Mutating a minibinder against an SRPBCC family protein

The target is an SRPBCC family protein from Actinomycetes: MFTIESHVVIARAPEDVFRFVADQTNAPKWQSGLIEVRRLTPGPIGVGTEQAFVRRVAGRRFEARNRFVRFEPGRLVAFEINDGSISGDVEYRVEPHSAGTLLTCVMRMTTHGLTRLAEPILRRAIEREVRQSDPELVAILESEAESSAGLASAA

The starting binder, our first baseline: PKHDKYLARVQAILASGKSPETKYAESEDVMREMVAVAMASDDPDFNDQALQTFGEHLDAVNEAARQ

Every structure and effect here comes from comparing computed predictions, and none is measured.

Variant 1. Here's my read on D48P+L51E: probably a loss in predicted affinity. In the baseline, D48 forms a salt bridge with target R128, and L51 rests against target I121 and L122. The mutant cannot be placed reliably. Proline removes a charge and may strain helix 3, while glutamate brings a charge to a greasy patch.

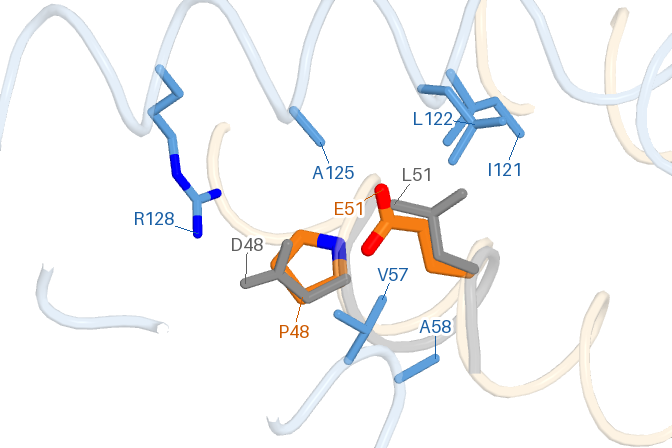
L51E and D48P near target I121, L122 and R128, with old side chains gray, new ones orange and target residues blue. Only one of the repeated predictions is pictured each time, with dashes for its possible hydrogen bonds; only those that persist from model to model count as bonds in the text.

Variant 2. The E28D+N47F+A50V change is predicted to hurt binding. E28 lies against target L114 and L117, N47 hydrogen-bonds to the backbone of target I121, and A50 grazes that isoleucine. The new binding mode is uncertain. Phenylalanine cannot make asparagine's side-chain bond, though any of these mutations could be responsible.

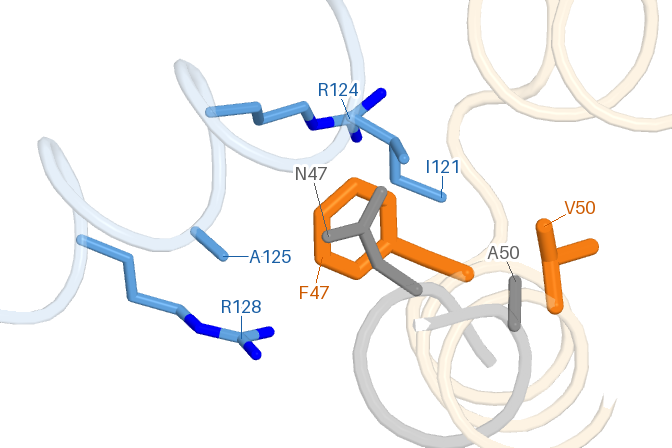
N47F and A50V near target I121, R124, A125 and R128.

Variant 3. Next comes P44F+L51E+F54Y, and predicted affinity falls sharply. P44 meets target R128, while L51 and F54 cover a largely hydrophobic stretch from target L114 to L122. No dependable complex emerges. Adding polar groups against that stretch is a plausible cause.

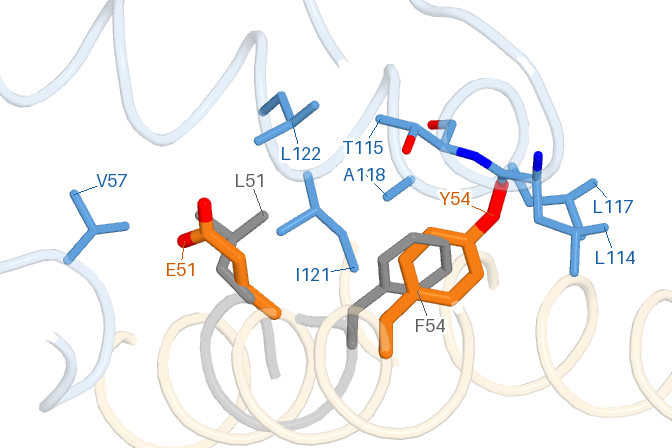
F54Y and L51E near target L114, L117, A118, I121 and L122.

Variant 4. Swapped into the baseline, A38W impairs modelled binding. A38, on helix 2, hydrogen-bonds through its backbone to target R124. With tryptophan, the placement becomes unreliable, perhaps because the large ring prevents so close an approach.

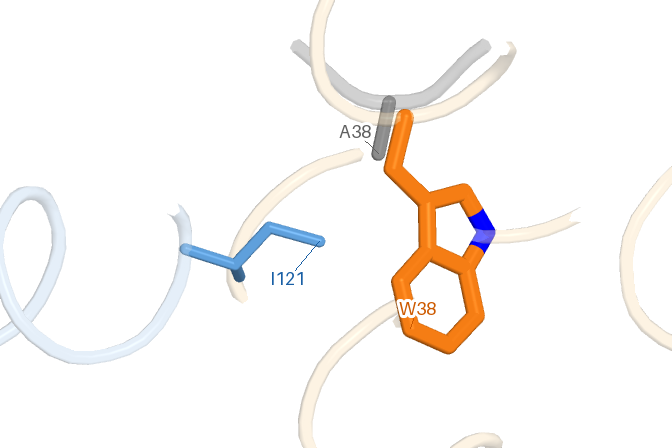
A38W beside target I121.

Variant 5. Put simply, A38M should make this binder stick less tightly. Methionine is more flexible than tryptophan, yet again the model cannot settle on a complex. I infer that there is little room beside the backbone bond to target R124.

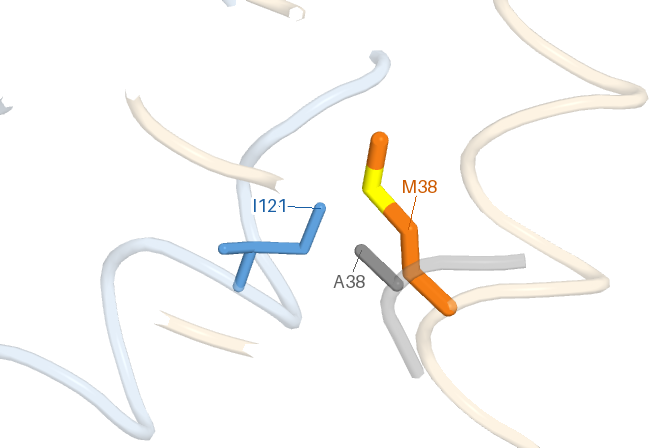
A38M beside target I121.

Variant 6. If P1S+V35T is introduced, the predicted verdict is improvement. Position 1 has no lasting target contact either way. V35 leans on target L117 and I121; T35, similar in size, meets P120 and I121 and hydrogen-bonds to the backbone of L117. That bond is the likelier explanation, although the mutations are not tested separately. Both enter the baseline.

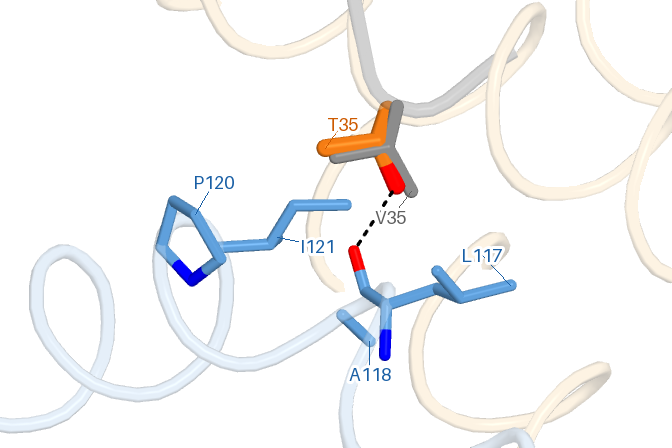
V35T among target L117, A118, P120 and I121.

Variant 7. My read on E28Y+Q52S+L58F is a probable gain in computed affinity. Y28 keeps glutamate's partners, target L114 and L117, but offers them an aromatic ring. Q52 only touches target R60, whereas S52 hydrogen-bonds to R60 and the backbone of V57, and nestles against V57 and F62. F58 trades target L114 for S85 and T115. The credit cannot be divided, and all three carry forward.

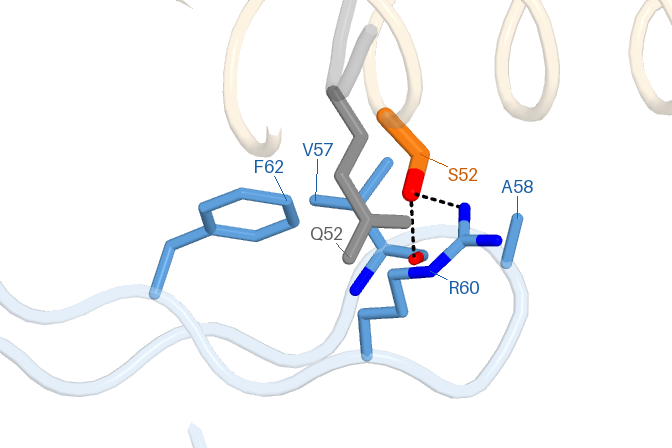
Q52S near target V57, A58, R60 and F62.

Variant 8. The L7K+S52P+F54A change is expected to hurt binding badly. L7, on helix 1, makes no steady target contact. Proline removes the serine hydroxyl and may distort helix 3, and alanine removes the ring that covers target T115, L117 and A118. Either might explain why no trustworthy complex forms.

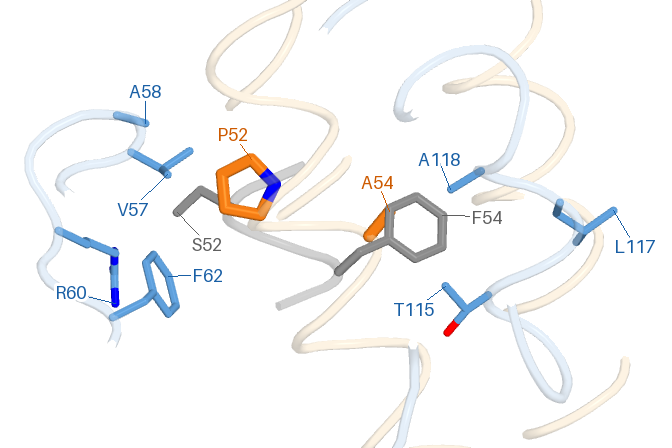
S52P and F54A near target V57, R60, F62, T115, L117 and A118.

Variant 9. Now A38G, and predicted affinity is about the same. A38 touches target I121 and bonds to R124, while glycine only brushes them. Elsewhere, binder T35 and D42 gain contacts as S52 and F58 lose some, which may even out. Shrinking this side chain seems easier than enlarging it. The baseline keeps alanine.

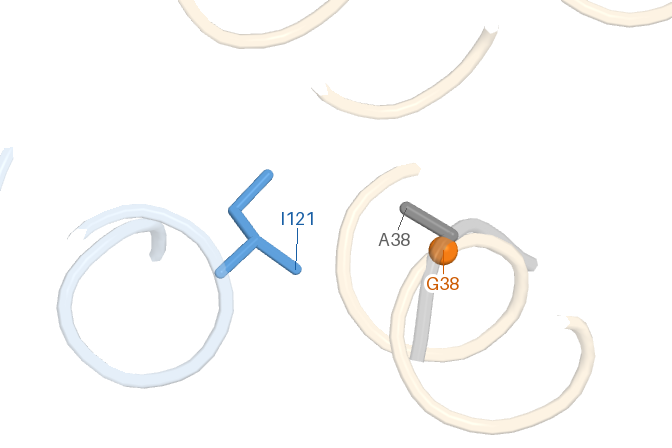
A38G beside target I121.

Variant 10. Placed in the baseline, F58V greatly boosts predicted binding. The phenylalanine reaches target S85 and T115, while valine sits against L114, as the original leucine did. The gain comes even though S52 loses its bond to target R60. A compact hydrophobic group may simply fit better at this part of helix 3. V58 joins the baseline.

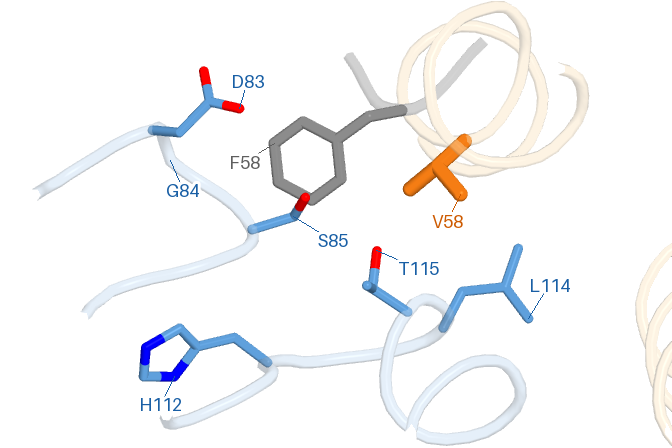
F58V near target S85, H112, L114 and T115.

Variant 11. In short, Y28E+N47F is predicted to make the binder stick far less tightly. Position 28 keeps its partners. F47 spreads across target I121, R124, A125 and R128, but gives up asparagine's hydrogen bonds to I121 and R124. Binder A38 also loses its bond to R124. The wider greasy contact may be a poor exchange for those bonds, though losing tyrosine could matter too.

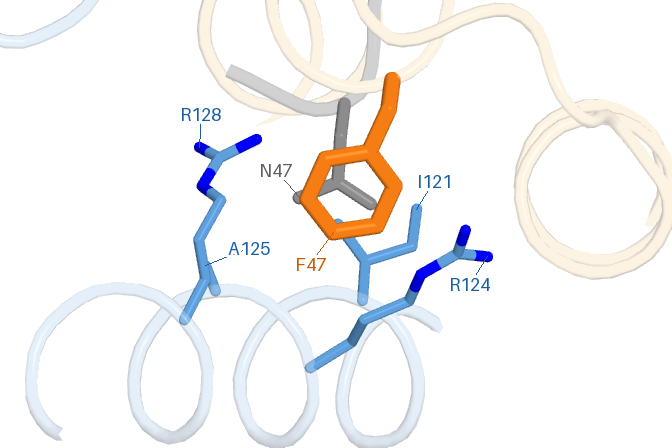
N47F against target I121, R124, A125 and R128.

Variant 12. With R32M+P44V+E56T, the computed verdict is severe impairment. In the baseline, R32 lies along target L117, P44 meets R128, and E56 forms a salt bridge with R60. The mutant's position is uncertain. Threonine cannot supply that negative charge, but I cannot separate its effect from the others.

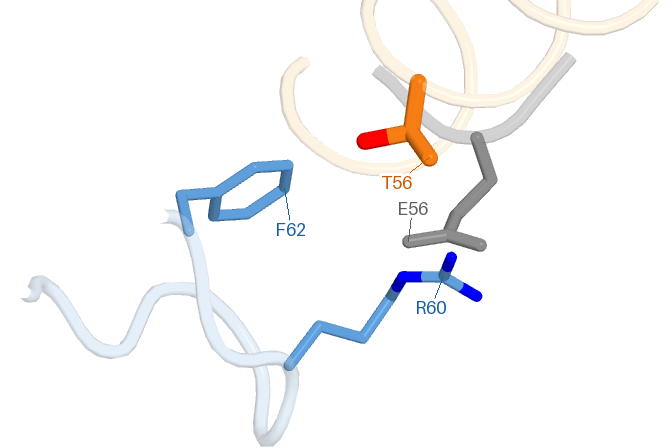
E56T near target R60 and F62.

Variant 13. Here's how I read Y28E+N47F+G55A: probably a large loss in predicted affinity. A55 rests against target F62, which glycine hardly reaches, and binder D59 gains a hydrogen bond to target S85. But the bonds made by N47 and A38 disappear again. The added methyl group does not rescue the pair from variant 11.

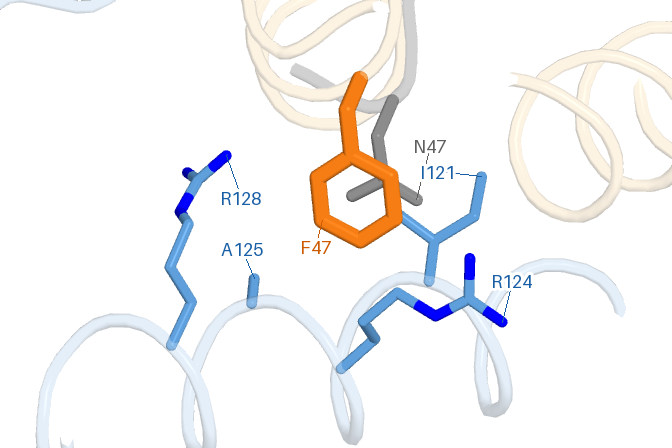
N47F beside target I121, R124, A125 and R128.

Variant 14. The M34L+L51F change greatly weakens modelled binding. Position 34 has no steady target contact before or after. F51 keeps target L122 but exchanges I121 for I86, and binder N47 loses its hold on I121. The larger ring may displace helix 3, suggesting that shape matters here as well as greasiness.

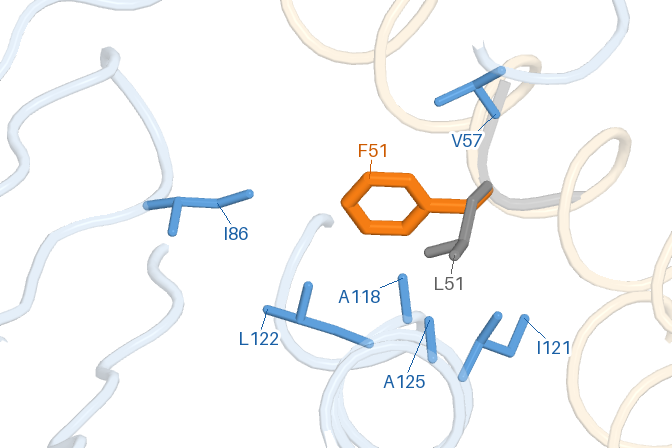
L51F among target V57, I86, I121 and L122.

Variant 15. For N47F+L51F, predicted affinity is much worse. Both original residues grip target I121, from neighbouring turns of helix 3. With two rings in their place, the model finds no convincing arrangement, plausibly through crowding and lost hydrogen bonds.

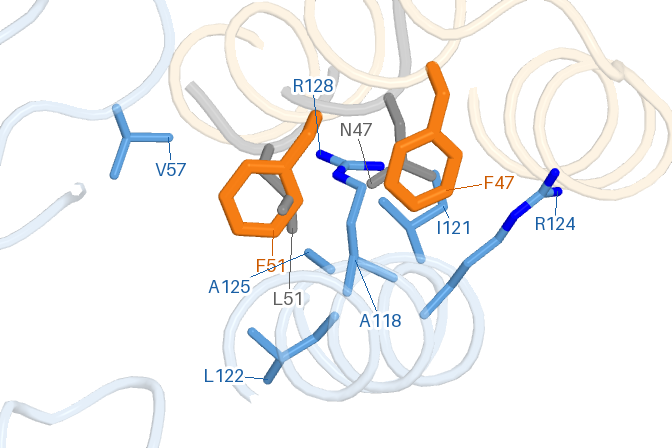
L51F and N47F near target I121, L122, R124 and R128.

Variant 16. Swapped into the baseline, M31L+V58L strongly impairs computed binding. M31 contacts target L114, whereas L31 only skims L117. L58 still meets L114, but binder N47 loses its backbone bond to target I121, and F54 loses touch with I121 too. Modest changes around L114 may shift the whole interface, though neither mutation is isolated.

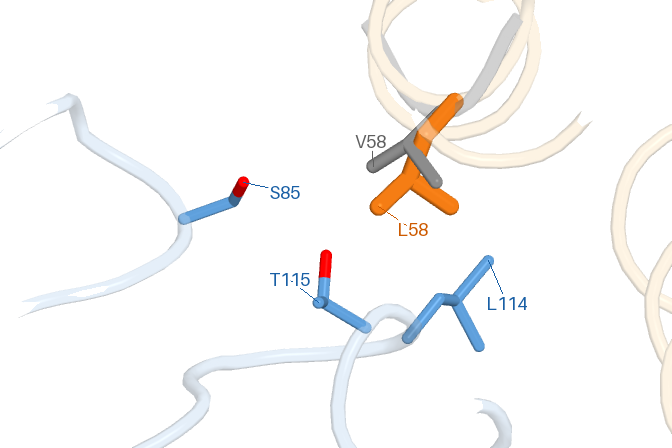
V58L near target S85, L114 and T115.

Variant 17. Put simply, D48V is expected to loosen binding greatly. Aspartate's salt bridge with target R128 gives way to a nonpolar contact with A58, and binder N47 and F54 again lose interactions with target I121. As this is a single mutation, it is good evidence that the charge pair helps seat helix 3.

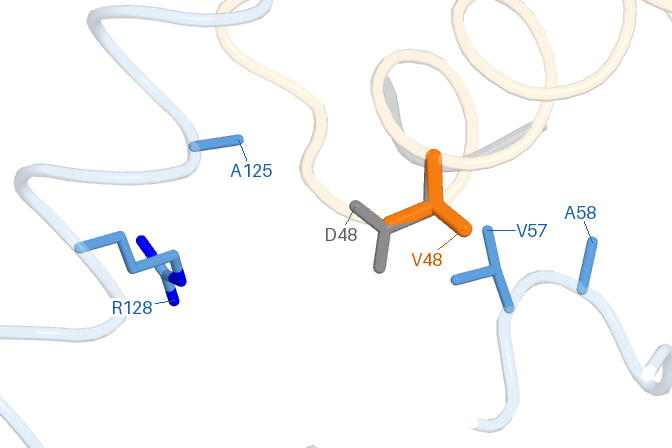
D48V near target V57, A58, A125 and R128.

The best design overall is variant 10, which differs from the start by P1S+E28Y+V35T+Q52S+L58V. It has a confidently modelled interface and is predicted to bind far better: SKHDKYLARVQAILASGKSPETKYAESYDVMREMTAVAMASDDPDFNDQALSTFGEHVDAVNEAARQ

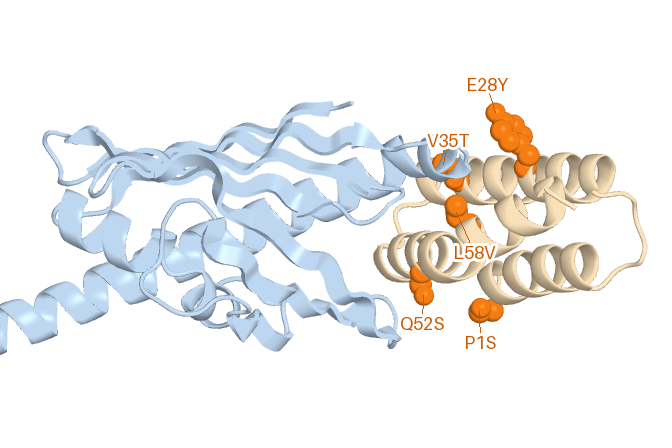
The final complex, with the target pale blue, the binder pale orange and side chains that differ from the start as orange spheres.

So what does this target want? The predictions favor a close hydrophobic fit to its helical stretch from L114 to L122. Binder Y28, M31, V58 and V61 gather around target L114, R32 and F54 lie against L117, and M39, L51 and F54 cover I121. Size seems to matter: valine does much better than phenylalanine at 58, alanine or glycine suits 38, and the best design keeps leucine at 51.

They also favor well-placed polar groups. Binder T35 and N47 bond to the target backbone at L117 and I121, while N47 and the backbone of A38, M39 and S41 hold target R124. Acidic side chains at 48 and 56 pair with target R128 and R60, with the clearest evidence at 48. A small serine at 52 fits against target V57 and F62.

The predictions argue against bulk at 38 and against trading the charge at 48 for a greasy side chain. Less firmly, since these mutations only appear in combinations, they disfavor phenylalanine at 47 or 51, glutamate at 51, replacing F54, and proline at 48 or 52.